Interviewer: How does a nanobody grip a site that mixes oily side chains, charged groups and a strand whose backbone needs hydrogen-bond partners? The target is a GIY-YIG domain-containing protein from the PVC group.

Its sequence is: MYFVYILYCPETGLSYVGHTSHLILRYYEHRDGMSRWTRRMRSPFLVYWEHFESRSEAMRREKYFKHGCGFRVRGEIIQRFTVEWM

The starting nanobody is: QVQLQESGGGLVQAGDSLRLSCAASGRTSSNDIMGWFRQAPGKEREFVAASGVNNEYADSVKGRFTISRNNAKNTVYLQMNSLKPEDTAVYYCVAYPFEEDGSGAYTKIGEYWGQGTQVTVSS

The two are predicted to dock like this:
Amino acid sequence: MYFVYILYCPETGLSYVGHTSHLILRYYEHRDGMSRWTRRMRSPFLVYWEHFESRSEAMRREKYFKHGCGFRVRGEIIQRFTVEWM
Amino acid sequence: QVQLQESGGGLVQAGDSLRLSCAASGRTSSNDIMGWFRQAPGKEREFVAASGVNNEYADSVKGRFTISRNNAKNTVYLQMNSLKPEDTAVYYCVAYPFEEDGSGAYTKIGEYWGQGTQVTVSS
């Protein structure tokens, strides 16, 4: 089982697309590498995921979100999150 | 709104077992990912286990801890066996609600944390 996921950091406006076989562990690893727990509670939000049976399917979907129409769809997902949750 | 209530913490000896429970109330769904994090004194909070599409574990607890879930009760459990002093921490329940968009994709609609339950393992 493989996952494609989108992270969004409202404080920086940056987003990340990746794939993994361990969704929650990978999300936690990103939060530790992208924020300072002790001074500021800055962490990306896991705003989207899909699952696939093969890694190659997940990799193709990841590439989709990085370019063209997929990049616009990624923006729409993030916008929806910010309107509904921010 | 989701409210999380942890229970089952306490003081035990090395080698003992404990079972933590976390009951979720309010707006909940079987699609929610629920899990456990822990924070030892002077250390960063770390991932322990999560129950979602599959179960995930930190390497430090694999083979000793088991996460399980009763969706009818909106409750997640952490069975902790062969406890060690290094497992001493405040254990936090977390829920990650997601909404399925009809195409098999999931979007986050919340993140909720419990107040924590203390687990202390003495030598």

Designer: The structures and binding effects here are all inferred by computation, not observed. Numbering is sequential along each chain, without an antibody scheme. Each step is compared with the baseline, the best design so far.

Interviewer: Judge K108L with I109L, in CDR3: does binding drop?

Designer: No, predicted binding holds steady, and the baseline stays. Leu108 keeps the backbone hydrogen bond to target Val47 and adds packing against target Phe45 and Trp85. However, a hydrogen bond to that tryptophan goes, and Leu109 only grazes it, so the changes may cancel.

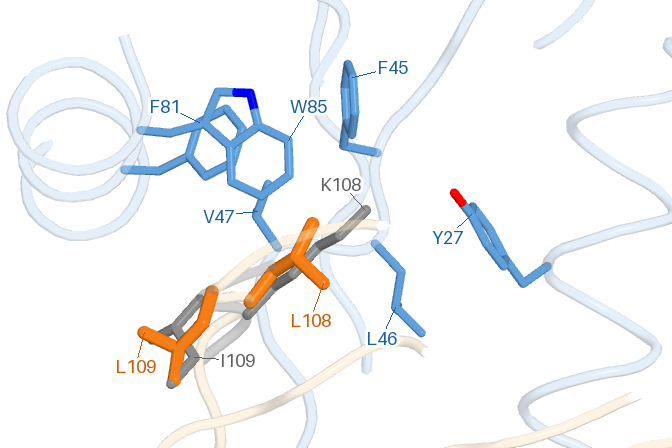
K108L and I109L near target Phe45, Val47 and Trp85, with old side chains gray, new ones orange and target residues blue. Dashes in these pictures mark polar contacts in a single prediction; the text counts only contacts that most of the models share.

Interviewer: Is T107Y, also in CDR3, likely to gain or lose affinity?

Designer: It is predicted to gain, and becomes the baseline. Thr107 rests against target Tyr48 alone, while tyrosine also reaches Ile77 and Arg80 on a target helix. That broader coverage probably outweighs binder Ala105 losing touch with target Glu50.

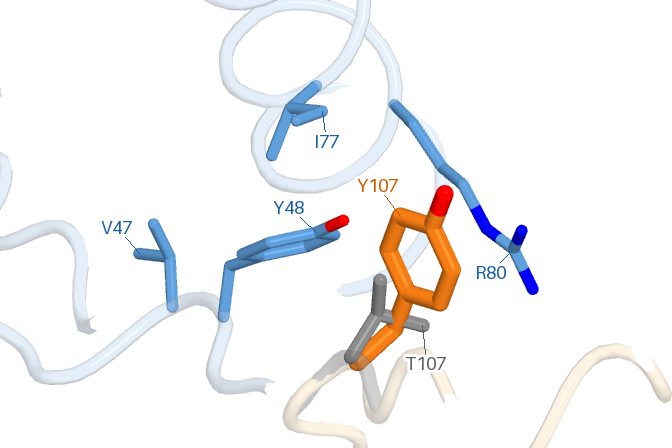
T107Y beside target Tyr48, Ile77 and Arg80.

Interviewer: With E111D in CDR3, does the binder become less sticky?

Designer: Yes, far less in the prediction, so it is discarded. In this baseline Glu111 only brushes target Tyr27, Tyr28 and Arg31, yet shortening it leaves no reliable binding pose. Such light contacts don't explain the loss.

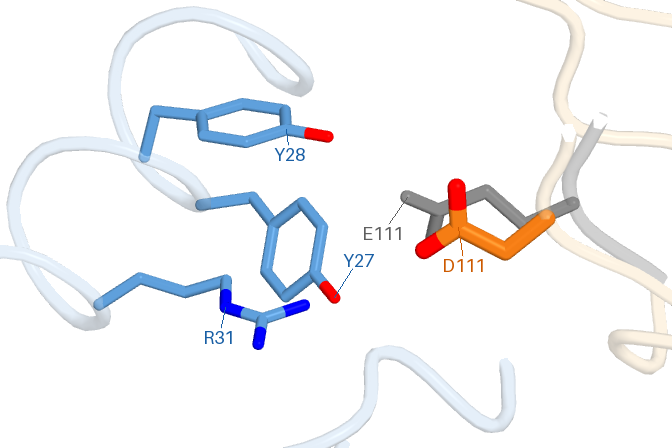
E111D near target Tyr27, Tyr28 and Arg31.

Interviewer: Does E56W, in CDR2, compromise binding relative to the baseline?

Designer: Yes, predicted binding suffers severely, and Glu56 stays. Glutamate hydrogen-bonds to the backbone of target Leu23, Ile24 and Leu25, where a helix begins. A carboxylate suits the exposed amides of a helix's first turn. Bulky tryptophan cannot accept those bonds, which may be why the variant has no dependable placement.

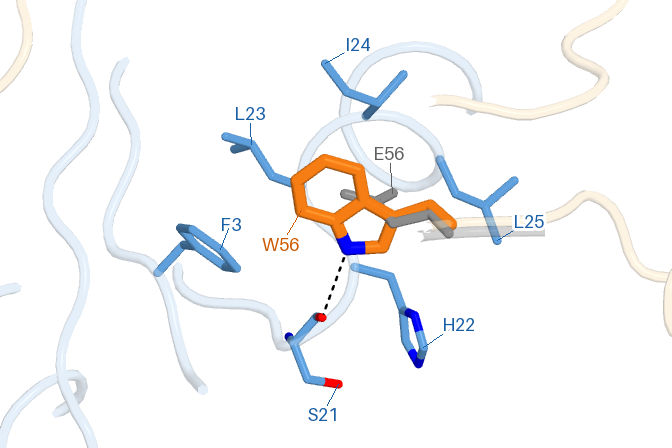
E56W beside target His22, Leu23, Ile24 and Leu25.

Interviewer: If E111R were made, would binding suffer?

Designer: Yes, the computed loss is large, and the mutation is dropped. The pose becomes uncertain. Repulsion from target Arg31 is conceivable, but aspartate keeps the negative charge and also fares badly, so charge alone cannot explain this position.

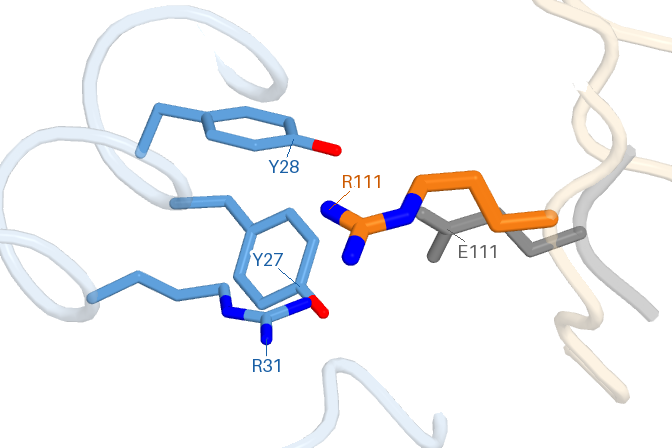
E111R laid onto the earlier design's pose, near target Tyr27, Tyr28 and Arg31.

Interviewer: Is binding preserved, improved or reduced following V53H in CDR2 with Y107S?

Designer: Greatly reduced, by prediction, so neither is kept. In the baseline, Val53 nestles against target Met1, Phe3, Trp49 and His51, while Tyr107 spans strand and helix. The variant cannot be placed reliably. Both mutations may weaken nonpolar packing, but their effects aren't separable.

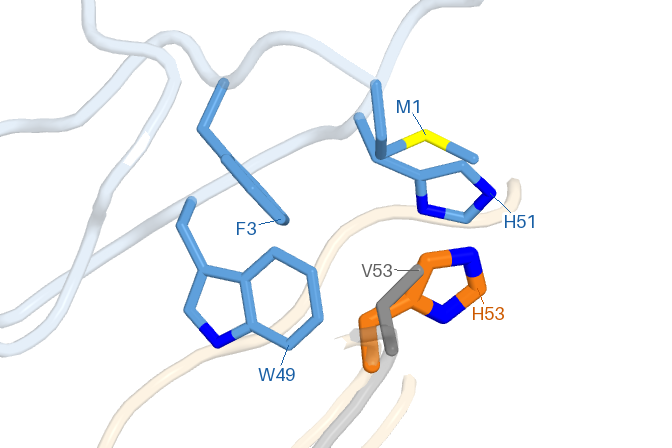
V53H among target Met1, Phe3, Trp49 and His51.

Interviewer: Judge G52L in CDR2 with Y96F in CDR3: does binding drop?

Designer: No, modelled binding climbs, and both join the baseline. Gly52 has no consistent contact, whereas leucine reaches target Phe3 and Leu23. Phe96 gives up tyrosine's hydrogen bond to target Tyr28, but packs against that ring and target Tyr27 while retaining Ile24. Either mutation could help by burying more nonpolar surface.

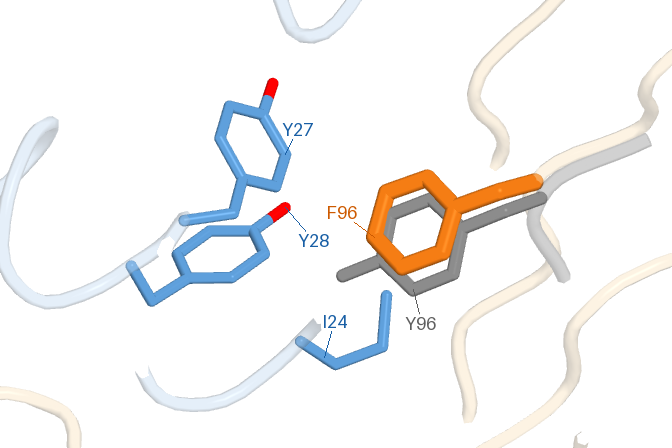
Y96F beside target Ile24, Tyr27 and Tyr28.

Interviewer: Assess K108L alone: is it likely to gain or lose affinity?

Designer: Likely neither; predicted affinity holds, and the baseline keeps Lys108. Leucine trades a hydrogen bond to target Tyr27 for contact with target Phe45 and Phe81. The backbone bond to target Val47 survives, and may matter more than the choice between these side chains.

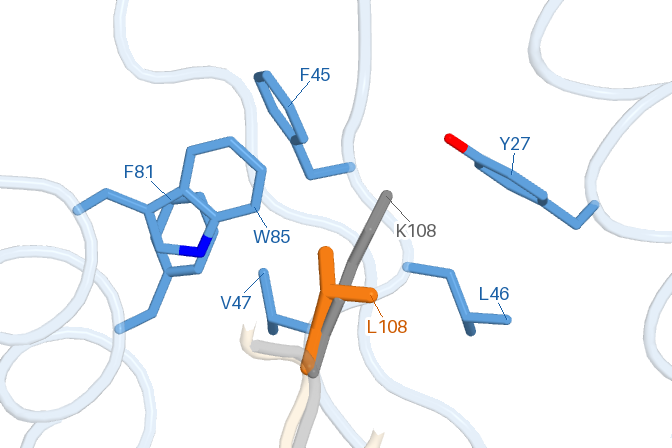
K108L near target Tyr27, Phe45, Val47 and Phe81.

Interviewer: With P97V, F98V, K108L and I109L together in CDR3, is the binder less sticky?

Designer: No, it is predicted to be stickier, and all four carry forward. The contacts don't show why. Position 97 makes no consistent contact either way, and 109 stays marginal. Val98 keeps target Trp49 but loses Leu46, Leu108 loses the bond to target Tyr27, and binder Val53 parts from target Trp49. Since the leucines were neutral earlier, the valines may favor a useful loop shape, though neither is tested alone.

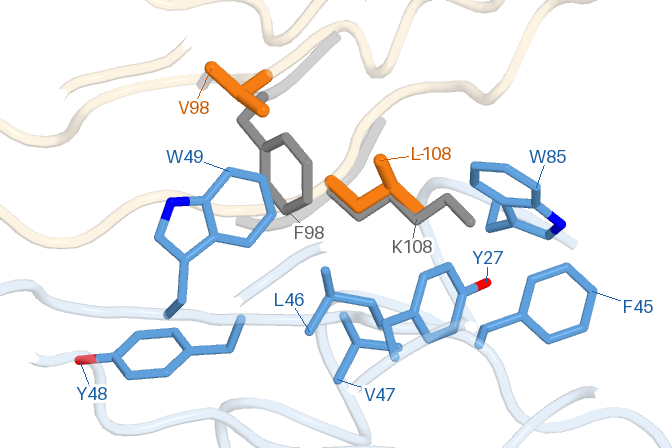
K108L and F98V near target Leu46, Val47, Trp49 and Trp85.

Interviewer: Does E111V compromise binding?

Designer: No, it is a predicted improvement and enters the baseline. Going into this step, Glu111 has a hydrogen bond to target Tyr28 and a salt bridge with target Arg31. Valine surrenders both and merely skims target Trp85. Perhaps a compact, uncharged residue suits this spot better than glutamate, aspartate or arginine, although the latter two were tried on an earlier baseline.

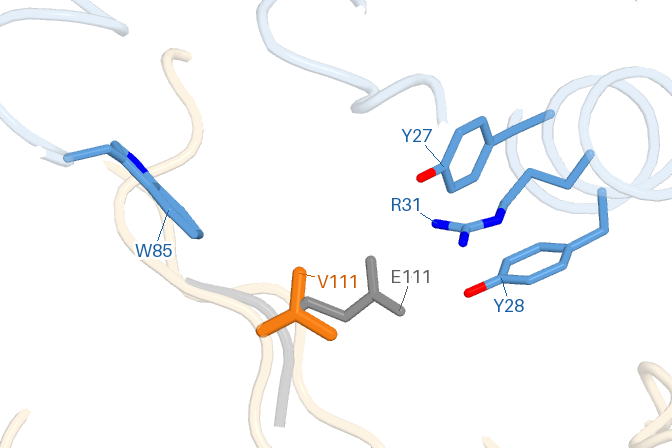
E111V with target Tyr28, Arg31 and Trp85.

Interviewer: If L52I and F96L were made, would binding suffer?

Designer: Yes, predicted binding falls, so the baseline stands. Ile52 meets target Phe3 and Leu23 as leucine does. Leu96, however, loses the ring's contacts with target Ile24, Tyr27 and Tyr28, and hardly reaches target Leu46. The missing ring is the likelier cause, though it isn't isolated.

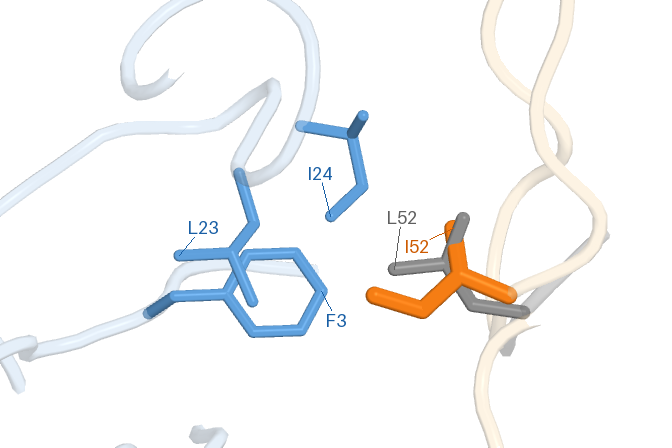
L52I beside target Phe3, Leu23 and Ile24.

Interviewer: Is binding preserved, improved or reduced following E99Y and A105R in CDR3?

Designer: Improved, as modelled, and both are adopted. Tyr99 forfeits a salt bridge with target Arg80 but removes a negative charge near target Glu84. Arg105 keeps alanine's contact with target Tyr48 and extends to Glu50, though it approaches the target's positive Arg61. Relieved repulsion or added packing could be responsible.

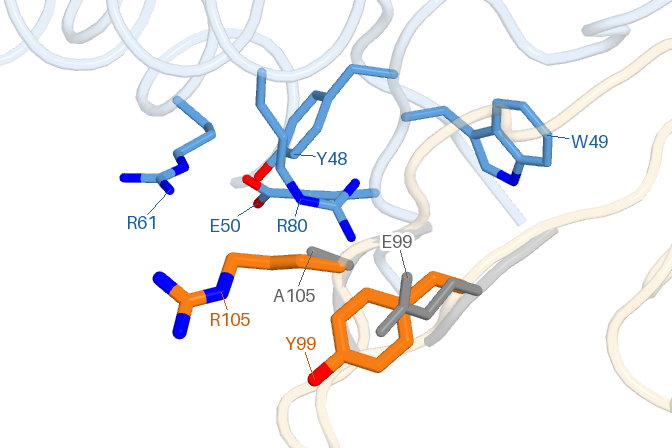
A105R and E99Y near target Tyr48, Glu50, Arg61 and Arg80.

Interviewer: Judge V53W and Y57R in CDR2 with Y106S and L108F in CDR3: does binding drop?

Designer: Yes, predicted binding drops sharply, with no trustworthy pose, and none is kept. Larger rings might crowd target Met1 and Phe3 at binder position 53, or target Leu46 and Val47 at 108. Serine removes a ring lying against target Trp49 and His51, while binder Tyr57 has no regular contact to lose. No single mutation can be blamed.

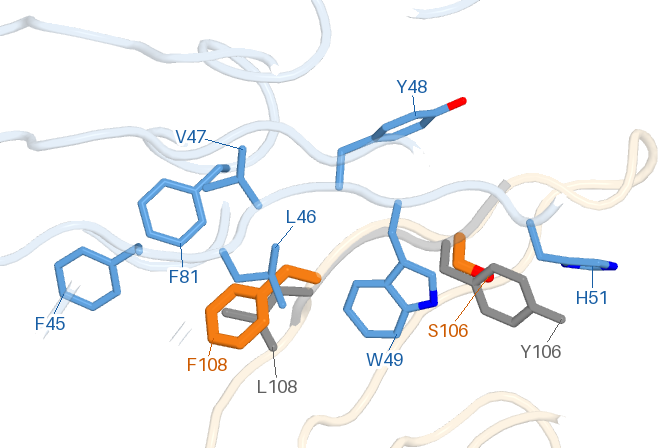
L108F and Y106S along target Leu46, Val47, Trp49 and His51.

Interviewer: Is Y106N likely to gain or lose affinity?

Designer: Neither is expected, and Tyr106 stays. Asparagine loses the packing and hydrogen bond with target His51. It keeps the backbone pairing and packing with target Trp49 and adds a hydrogen bond to that residue's backbone, which may compensate.

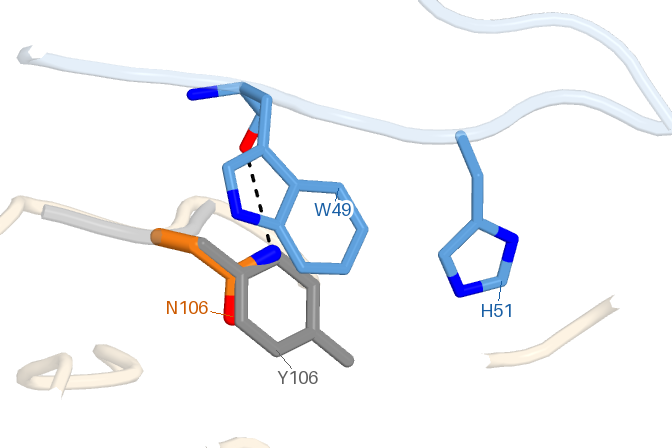
Y106N beside target Trp49 and His51.

Interviewer: With R105K and L109R, does the binder become less sticky?

Designer: No, it is about equally sticky in the prediction, so the baseline is unchanged. Lys105 mirrors arginine, touching target Tyr48 and Glu50 close to Arg61. Position 109 scarcely meets target Trp85 with either residue, which probably explains its tolerance.

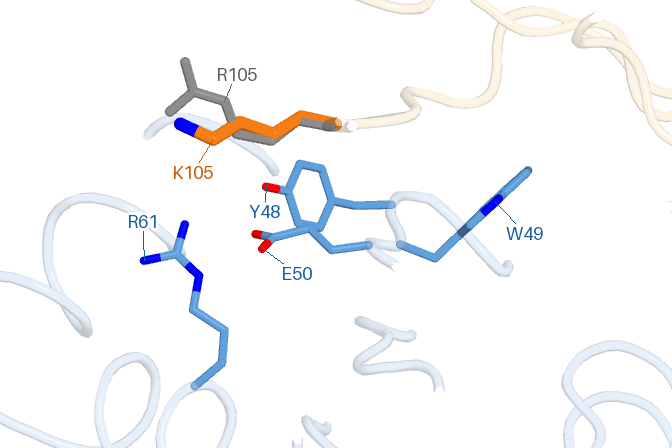
R105K near target Tyr48, Glu50 and Arg61.

Interviewer: Does R105A with Y107T compromise binding?

Designer: Yes, the predicted loss is large, and both reversions are rejected. Ala105 still touches target Tyr48 and Glu50, but Thr107 loses target Ile77 and Arg80 and only grazes Val47 and Tyr48. Given the earlier gain from T107Y alone, losing that ring probably contributes.

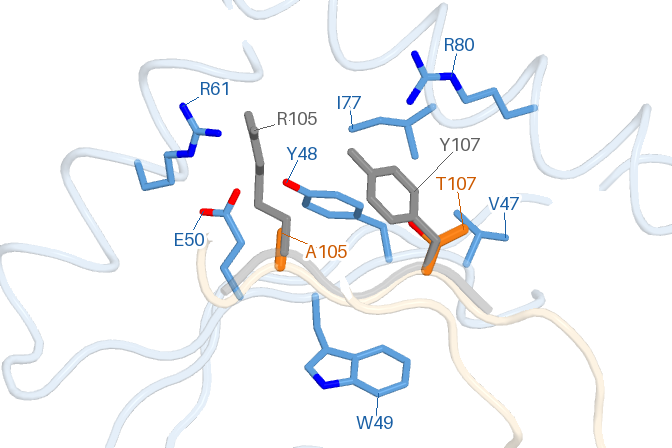
R105A and Y107T with target Tyr48, Glu50, Ile77 and Arg80.

Interviewer: If Y99E, R105A, Y107T and L109I were made, would binding suffer?

Designer: Yes, computed binding suffers greatly, and the baseline stands. Glu99 doesn't recover its salt bridge, and Thr107 again makes only glancing contact. Binder Val53 loses target Phe3, and binder Tyr106 loses target His51. Ala105 keeps its packing and Ile109 settles against target Trp85, apparently without making up the difference.

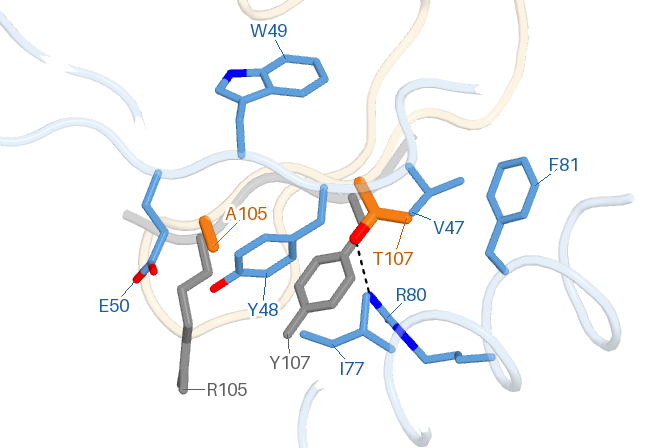
R105A and Y107T near target Val47, Tyr48, Glu50 and Arg80.

Interviewer: Which design is best overall?

Designer: The one carrying G52L, Y96F, P97V, F98V, E99Y, A105R, T107Y, K108L, I109L and E111V. It is predicted to bind far better than the start, with a confidently modelled interface.

Its sequence is: QVQLQESGGGLVQAGDSLRLSCAASGRTSSNDIMGWFRQAPGKEREFVAASLVNNEYADSVKGRFTISRNNAKNTVYLQMNSLKPEDTAVYYCVAFVVYEDGSGRYYLLGVYWGQGTQVTVSS

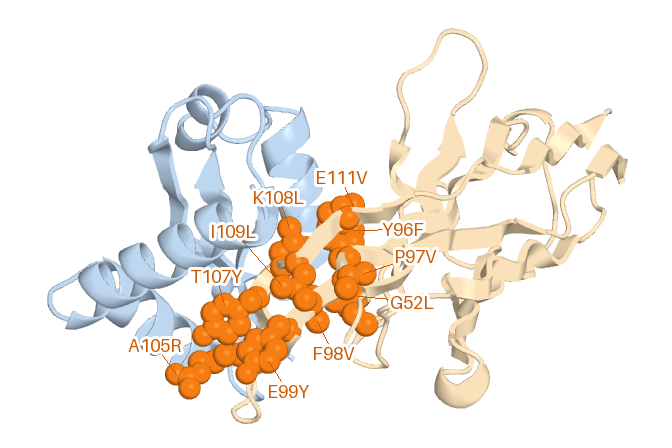
The final complex, with the target pale blue, the binder pale orange and side chains that differ from the start as orange spheres.

Interviewer: What does this target want from a binder?

Designer: The predictions favor backbone hydrogen bonds surrounded by nonpolar packing. At the target helix beginning with Leu23, they favor the binder's Glu56 carboxylate, with Leu52 and aromatic Phe96 nearby. Binder Ile33, Phe37, Phe47 and Ala50 also cover that helix, though none is varied, and compact Val53 covers target Met1 and Phe3.

Along the target strand, binder positions 106 and 108 pair their backbones with target Trp49 and Val47, accepting tyrosine or asparagine at 106 and lysine or leucine at 108. Between them, the predictions favor Tyr107, whose ring bridges strand and helix. Arginine and lysine serve equally at 105, position 109 is permissive, and valine is preferred at 111 even at the cost of a salt bridge.

They disfavor tryptophan at 56, aspartate or arginine at 111, and combinations that shrink the rings at 96 or 107 or put a ring at 53.